Nanobody design against a CbrC family protein from Eubacteriales

Target sequence: MIEKDDWRLRDDVEYLKNKEINPTDGEEITQYAKHLKKCIFCWEEVQDTPHQWWFIPEDLSCCICEECYNDFKELFNWKELDGYDIEWSQGDVKG

Starting nanobody, numbered sequentially: QVQLQESGGGLVQAGGSLRLSCAASGDVFKYRASGWYRQAPGKERELVAGISSRGSTEYADSVKGRFTISRDNAKNTVYLQMNSLKPEDTAVYYCAVMRGGMIVRSADRVWWGQGTQVTVSS

Predicted structure:
């Protein structure tokens, strides 16, 4: 359980309460959201790899590493969408 | 780079069962949709079964009640249990992981396996 006096809990993260927070990875951030460099909570750096999980709000205002996401998701009441809906047939009907 | 390796295919008589496995080179299934497609000679690749990031499943009508998709995130593996196999199930089966993310929504961002042959004899 994470205590409310955790060193990562600052005023600049309070805006994230009750936000929708969705998964992505370090390769996607590095390619398409280059302004996001490190975790807003613990400052872990984004790596250019599909094997590093990241979590982001819809507005792309910050990124959250997997550890901090799991530590704080209940405290912040984060809502997840079920992955992206994938139109399983559309991309493949041509081939 | 993500690598997907299918296994478990082969020759089986009608009415038999096979279990396909798709092992990933890393942790890629936990927060992504994934699934199985198949392609028979001269036909277009078609969806067989899908599983969302939260575990919701979807099946082609032709396989409902016979096939079951599942995921084991600890093993980086997605499975397809195929029961009551029919000759029309004969195809190359492909594992797919949907890369599409919050930042870029694109159906063409899919990681594909190399495929495994399933042949069902009558």
């Amino acid at each position: 359980m994470i205590e409310k006096d955790d060193w990562r809990l600052r005023d600049d993260v309070e805006y994230l309460k009750n936000k929708e927070i969705n998964p992505t990875d370090g390769e996607e951030i590095t390619q398409y959201a280059k302004h996001l460099k490190k975790c807003i909570f613990c400052w872990e750096e984004v790596q250019d790899t599909p094997h590093q999980w990241w979590f982001i709000p819809e507005d792309l205002s910050c990124c959250i590493c997997e550890e901090c996401y799991n530590d704080f998701k209940e405290l912040f009441n984060w809502k997840e969408l079920d992955g992206y809906d994938i139109e399983w047939s559309q991309g493949d009907v041509k081939g | 780079q993500v690598q997907l390796q299918e296994s478990g295919g082969g020759l089986v008589q009608a009415g038999g069962s096979l279990r396909l496995s798709c092992a990933a080179s890393g942790d890629v299934f936990k927060y992504r949709a994934s699934g199985w497609y198949r392609q028979a000679p001269g036909k277009e690749r078609e969806l067989v079964a899908g599983i969302s990031s939260r575990g919701s499943t979807e099946y082609a009508d032709s396989v409902k009640g016979r096939f079951t998709i599942s995921r084991d995130n600890a093993k980086n593996t997605v499975y397809l249990q195929m029961n009551s196999l029919k000759p029309e199930d004969t195809a190359v089966y492909y594992c797919a992981v949907m890369r599409g993310g919050m930042i870029v929504r694109s159906a063409d961002r899919v990681w594909w396996g190399q495929g495994t042959q399933v042949t069902v004899s009558s």

All complex structures and binding outcomes here were computed, and none was measured.

Candidate 1 carried V28W and A33I in CDR1 and R99N in CDR3, and was far inferior to the starting design by the score. Binder A33 had packed against target W88, and R99 had formed a salt bridge with target E27. The variant had no reliable pose, so added bulk and lost charge were only possible explanations.

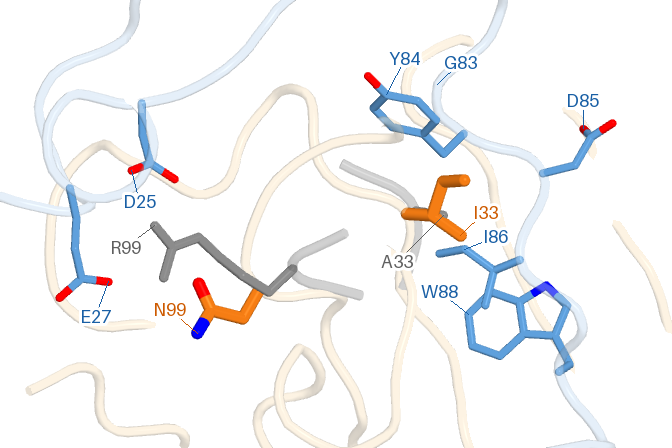
A33I and R99N laid onto the earlier pose near target D25, E27 and W88, with old side chains gray, new ones orange and target residues blue. Throughout, dashed lines are the polar contacts of just the one model drawn; the text counts only contacts that most of the models share.

Candidate 2 combined G35A in CDR1 with G101R, M102I and I103L in CDR3, and computed binding was essentially unchanged. In a shifted pose, binder L103 reached further across the target's largely hydrophobic patch, adding T24, A33 and L60, while A35 packed against target W88. Binder position 101 lost its backbone hydrogen bonds to target E28 and Y84, and position 102 left Y84. Gains and losses may have cancelled, and the starting design was retained.

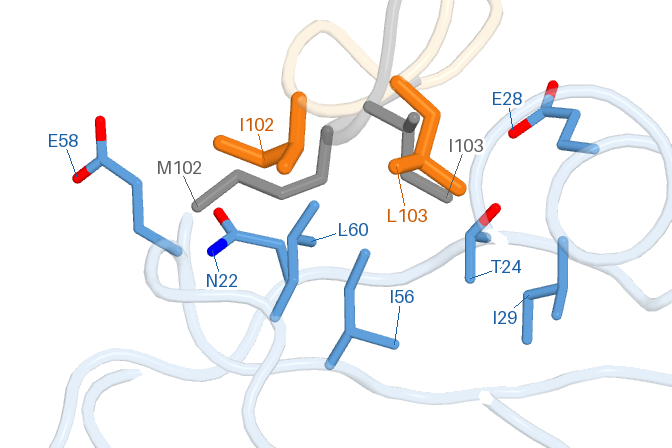
I103L and M102I with target N22, T24, I29, I56 and L60.

With D27V in CDR1, E58K in CDR2 and V104L in CDR3, candidate 3 was a much poorer predicted binder. Binder D27 had hydrogen-bonded to target W53, which a valine side chain cannot do, and V104 had rested on target Y32. Binder E58 had no consistent contact. The new residues could not be placed with confidence.

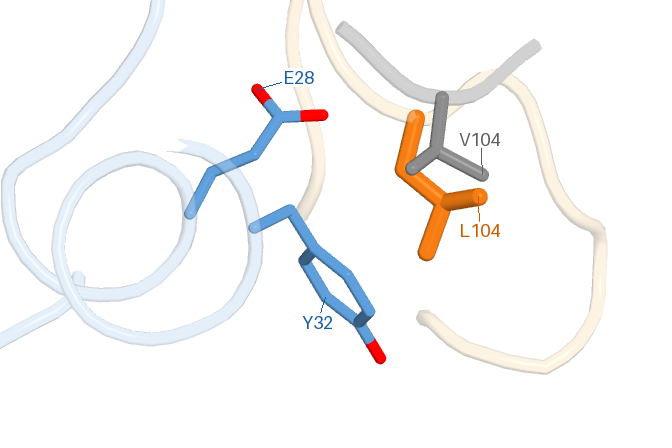
V104L beside target E28 and Y32.

Candidate 4 introduced K30L in CDR1 and M98Y, I103R and V104K in CDR3. Computed binding fell sharply, and no dependable pose emerged. Leucine could not preserve the salt bridge from binder K30 to target E66, and tyrosine replaced a methionine lying against target W88. Positions 103 and 104 put charges where nonpolar side chains had covered target I29, Y32 and I56, plausibly a poor trade even on this acidic protein.

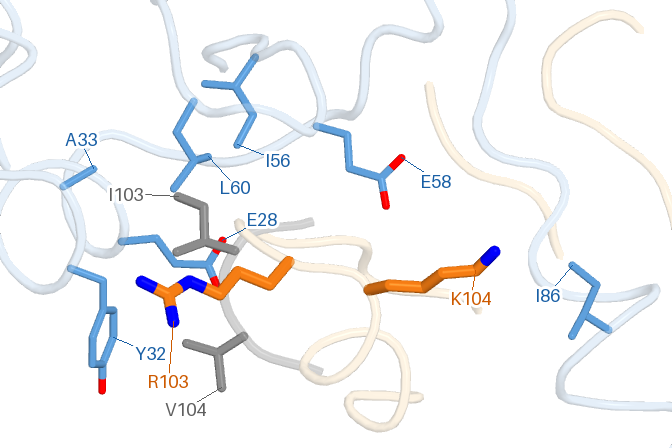
I103R and V104K near target E28, Y32, I56 and L60.

Candidate 5, with G26R in CDR1, S56R in CDR2, and G101R and I103Y in CDR3, was about level with the starting design by the score and was not kept. As the pose moved, binder R101 formed a salt bridge with target E58 and R26 met target P50, while R56 only grazed target D82 and D85. Binder Y103 no longer reached target I29 or I56, and R32 lost its salt bridge to target D25. The added positive charge brought no net benefit in this combination.

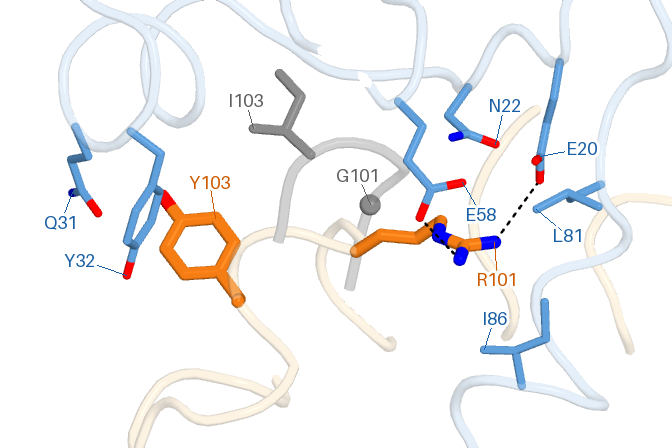
I103Y and G101R near target Y32, E58 and L81, with the old binder laid onto the new pose.

Candidate 6 made G50Y in CDR2 and G100S and M102L in CDR3. It was expected to be a stronger binder and became the best design so far. Binder S100 packed against target T24, and L102 kept the methionine's contacts with target N22, I56 and E58, though not Y84. Binder Y50 only brushed target D85. The pose also adjusted, giving binder Y31 a hydrogen bond to target N70 and D27 a backbone hydrogen bond to target W53. A better overall fit may have been responsible, but no single mutation could be credited.

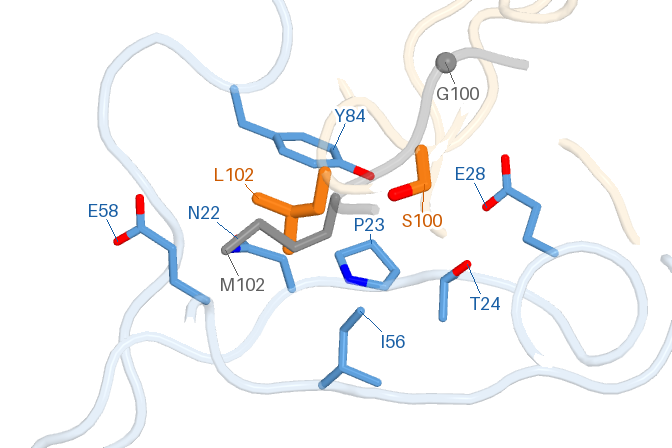
M102L and G100S with target N22, T24, I56 and E58.

Candidate 7 added D27F and Y31I in CDR1 and A107G in CDR3, and was far inferior to the new best by the score. Binder Y31 had packed against target P23, W53 and F55 while hydrogen-bonding to E66 and N70. Isoleucine offers neither the ring nor the hydroxyl, and phenylalanine at 27 could not supply aspartate's hydrogen bond to target W53. These losses seemed likelier causes than the peripheral A107G, although the pose was unresolved.

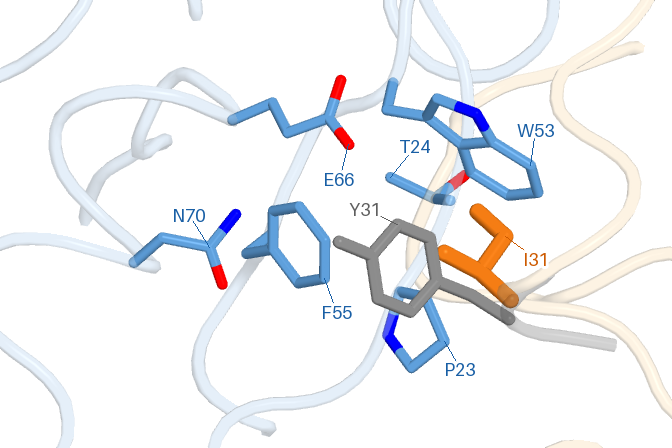
Y31I laid onto the earlier pose among target P23, W53, F55, E66 and N70.

Candidate 8 brought G35K in CDR1, Y50E in CDR2, and S106F and W111M in CDR3. Computed binding went up, making it the best design so far, with S100 and L102 carried along. Binder E50 packed against target W88 and hydrogen-bonded to S89, a fuller engagement of that loop than tyrosine had achieved. Binder K35 only skimmed target D85 and I86, F106 had no steady contact, and M111 gave up the tryptophan's contact with target P50. In the shifted pose, binder R32 gained a salt bridge to target E28 and I103 added target I29 and A33, while R99 lost its bridges to target D25 and E27. E50 and the reseated loops were plausible contributors, though neither was tested alone.

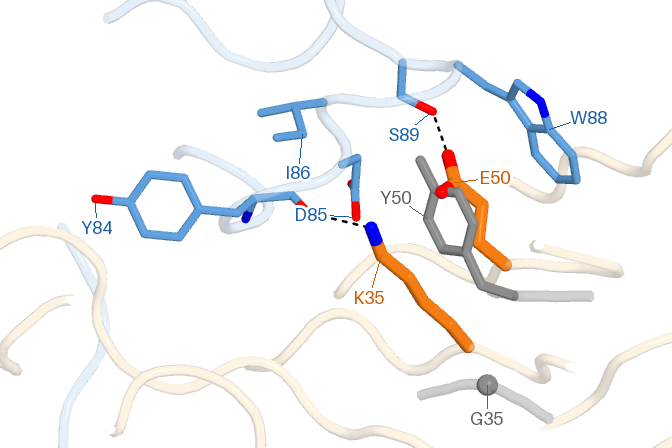
Y50E and G35K beside target D85, I86, W88 and S89.

Candidate 9 carried D27A and R32Y in CDR1, S53N in CDR2 and S100T in CDR3. It was expected to be a much weaker binder, and its placement was uncertain. Tyrosine removed the charge with which binder R32 had bridged target D25 and E28, and alanine removed the D27 group that bonded to target W53. Binder S53, a hydrogen-bond partner of target D82, changed too, so several polar links were at risk together.

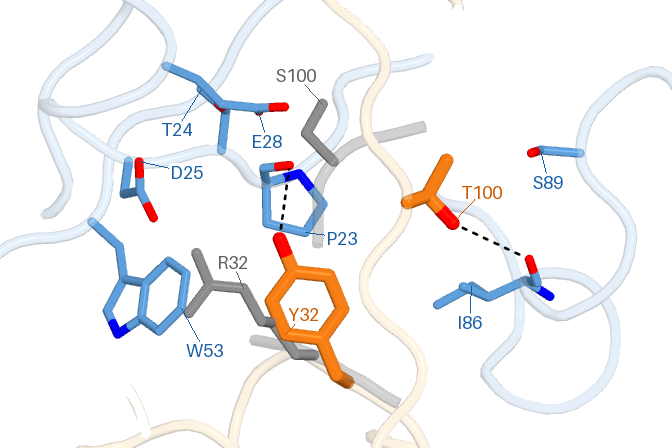
R32Y and S100T near target T24, D25, E28 and W53.

For candidate 10, with Y31N in CDR1 and L102R and R105H in CDR3, computed binding dropped steeply. Asparagine probably could not span the target surface that binder Y31 had covered. Arginine at 102 might have suited target E58, but it replaced a leucine that also lay on target I56 and L60. Binder R105 had packed against target Y32. No trustworthy pose was available to test these explanations.

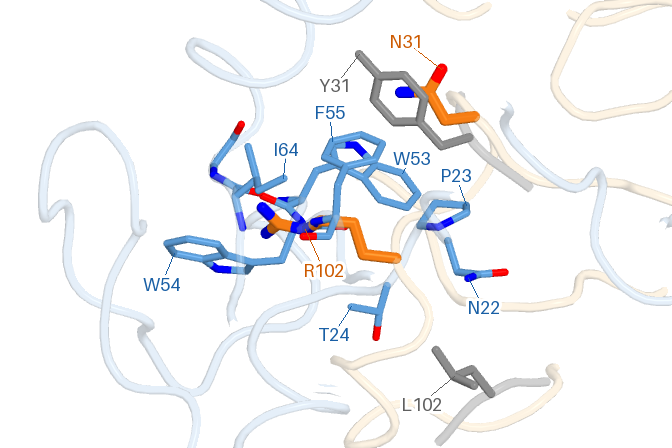
Y31N and L102R laid onto the earlier pose near target N22, P23, W53 and F55.

Candidate 11 joined R32F in CDR1 to M98Y, S100I and R109Y in CDR3, and was a far poorer predicted binder. Binder F32 packed against target P23, W53 and Y84 but could not form the salt bridges to D25 and E28. Binder I100 settled on target Y84 and I86, while Y98 and Y109 made little or no contact. The pose shifted and binder D27 left target W53. The new hydrophobic contacts apparently did not repay the lost polar ones.

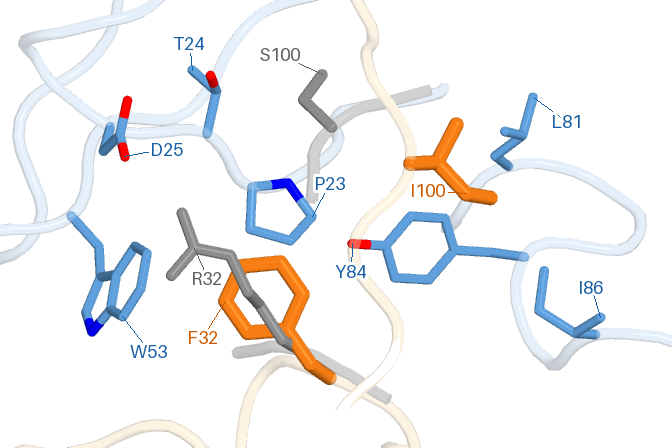
R32F and S100I with target D25, W53, Y84 and I86.

The mutations in candidate 12 were D27Y and F29L in CDR1 and S100R in CDR3, and it was markedly inferior by the score. The binder again lost the aspartate that bonded to target W53, which F29 had touched only lightly. Binder S100 had sat close to target P23, T24 and E28, where arginine may have lacked room, but the prediction gave no firm pose.

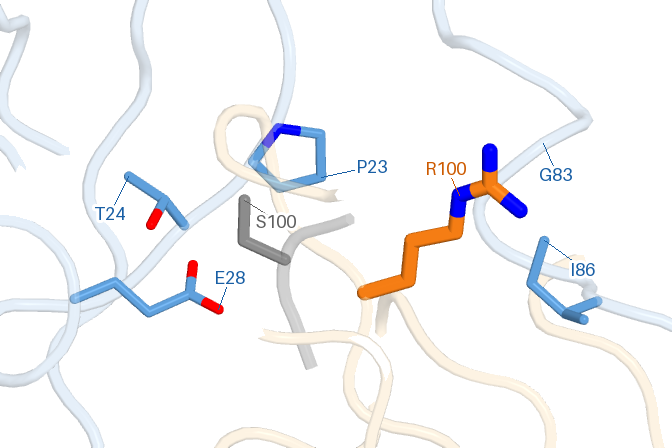
S100R near target P23, T24 and E28.

Candidate 13 contained Y31D and R32L in CDR1, R54A in CDR2 and D108R in CDR3. Computed binding went down heavily, without a credible pose. Aspartate at binder position 31 would have faced target E66 with a like charge, and leucine at 32 could not pair with target D25 or E28. Binder D108 had hydrogen-bonded to target Y32, whereas R54 had been marginal to the interface.

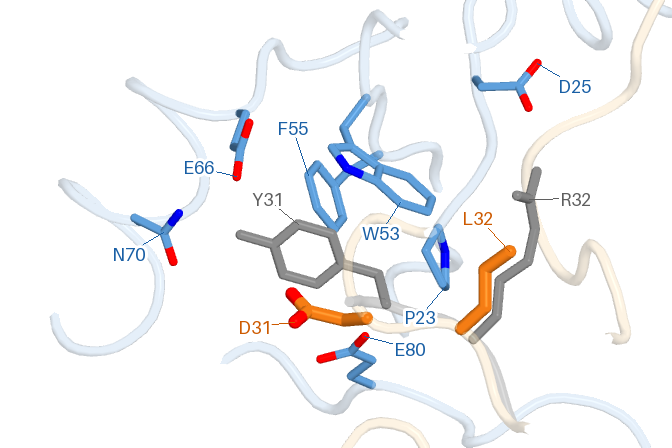
Y31D and R32L laid onto the earlier pose near target D25, W53, F55 and E66.

Candidate 14 used Y59S near the end of CDR2 with R99M and I103F in CDR3, and was expected to bind much more weakly. Binder F103 stayed on its patch but lost target T24 and I29. M99 only grazed the target where arginine had packed against E28, and position 59 lost a faint contact with target W88. The shift also cost binder Y31 its bond to target N70 and R32 its bridge to target E28. New salt bridges from binder R109 to target D25 and E27 evidently did not compensate.

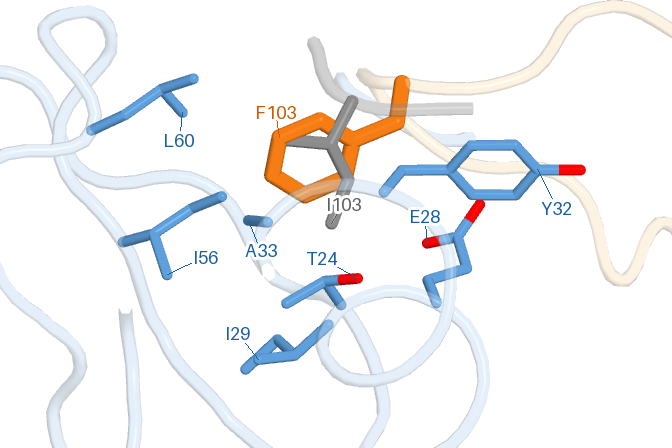
I103F among target T24, I29, Y32, I56 and L60.

Candidate 15 changed adjacent CDR3 residues with M98F, R99F and S100T, and proved far inferior by the score. Binder R99 had packed against target E28, but M98 and S100 had little direct contact. With no settled pose, the contacts did not explain so large a drop. The substitutions may have altered the loop's shape.

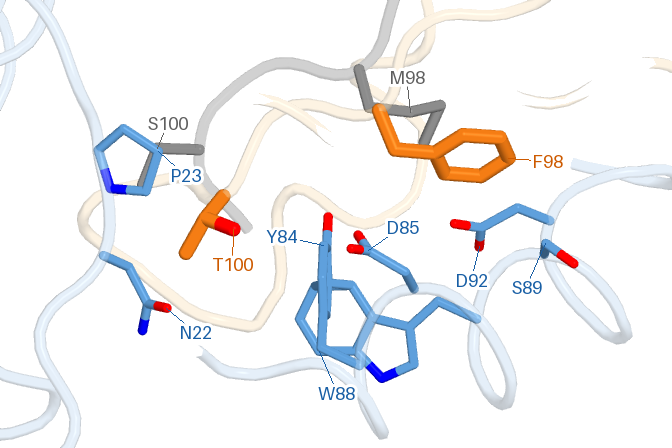
S100T and M98F near target P23, Y84 and W88.

Candidate 16 combined Y31F in CDR1, E50R and S53R in CDR2, and I103L in CDR3. It was a much poorer predicted binder and could not be positioned reliably. Phenylalanine kept the ring of binder Y31 but lacked the hydroxyl for bonding to target E66 and N70. The arginines replaced hydrogen-bond partners of target S89 and D82. I103L had been tolerated in candidate 2, which cast more suspicion on the other mutations.

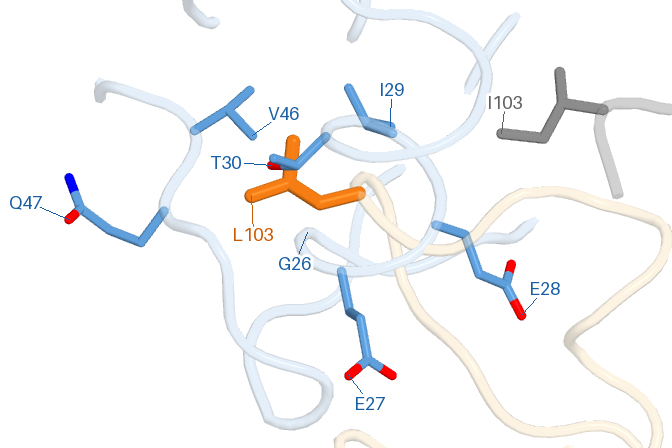
I103L laid onto the earlier pose near target E27, E28 and I29.

With D27Y and K30R in CDR1 and M98S and S100T in CDR3, candidate 17 showed a large fall in computed binding. Binder Y27 packed along target H51, Q52 and W53 and made a backbone hydrogen bond with P50, while S98 and T100 met target W88 and I86, respectively. However, binder R30 did not keep the salt bridge to target E66, and Y31 lost its bonds to target E66 and N70 as the pose moved. The new contacts seemed to come at the expense of the original CDR1 fit.

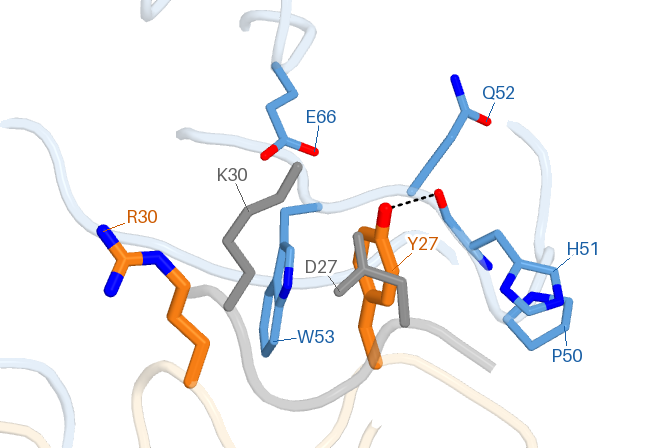
D27Y and K30R with target P50, H51, Q52, W53 and E66.

Candidate 8 was the best design overall, differing from the start by G35K, G50E, G100S, M102L, S106F and W111M. It was a better predicted binder than the starting nanobody, with moderate confidence in its modelled interface.

Final sequence: QVQLQESGGGLVQAGGSLRLSCAASGDVFKYRASKWYRQAPGKERELVAEISSRGSTEYADSVKGRFTISRDNAKNTVYLQMNSLKPEDTAVYYCAVMRSGLIVRFADRVMWGQGTQVTVSS

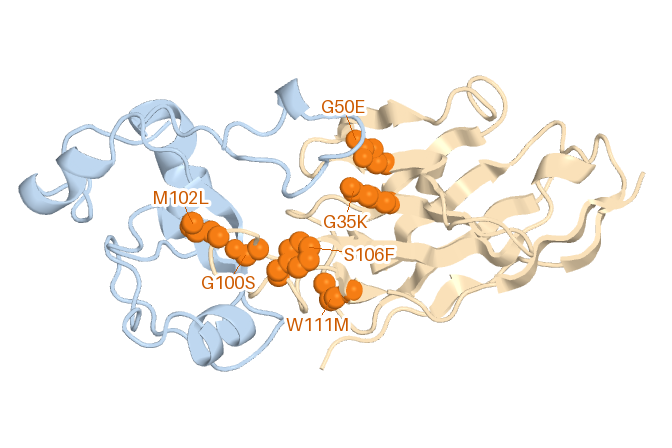
The final complex, with the target pale blue, the binder pale orange and side chains that differ from the start as orange spheres.

The predictions favored a CDR1 that combined packing with specific polar bonds. Binder D27 bonded to target W53, K30 paired with target E66, and R32 bridged target D25 and E28. Binder Y31 supplied a ring for target P23, W53 and F55 and a hydroxyl for E66 and N70. Every candidate that altered one of these binder positions fared much worse, although always with other mutations present.

In CDR3, the predictions favored aliphatic side chains, with L102 and I103 covering the target patch around I29, I56 and L60, and V104 against target Y32. They also favored a small serine at binder position 100 and arginine at 99. In CDR2, the preferred arrangement had E50 against target W88 and S89, with S53 bonding to target D82. The computed results argued against charges at binder positions 102 to 104, larger residues at 100, and trading CDR1's polar bonds for hydrophobic bulk. An aromatic at 103 brought no gain, and neither did the candidates that added arginines against this acidic surface.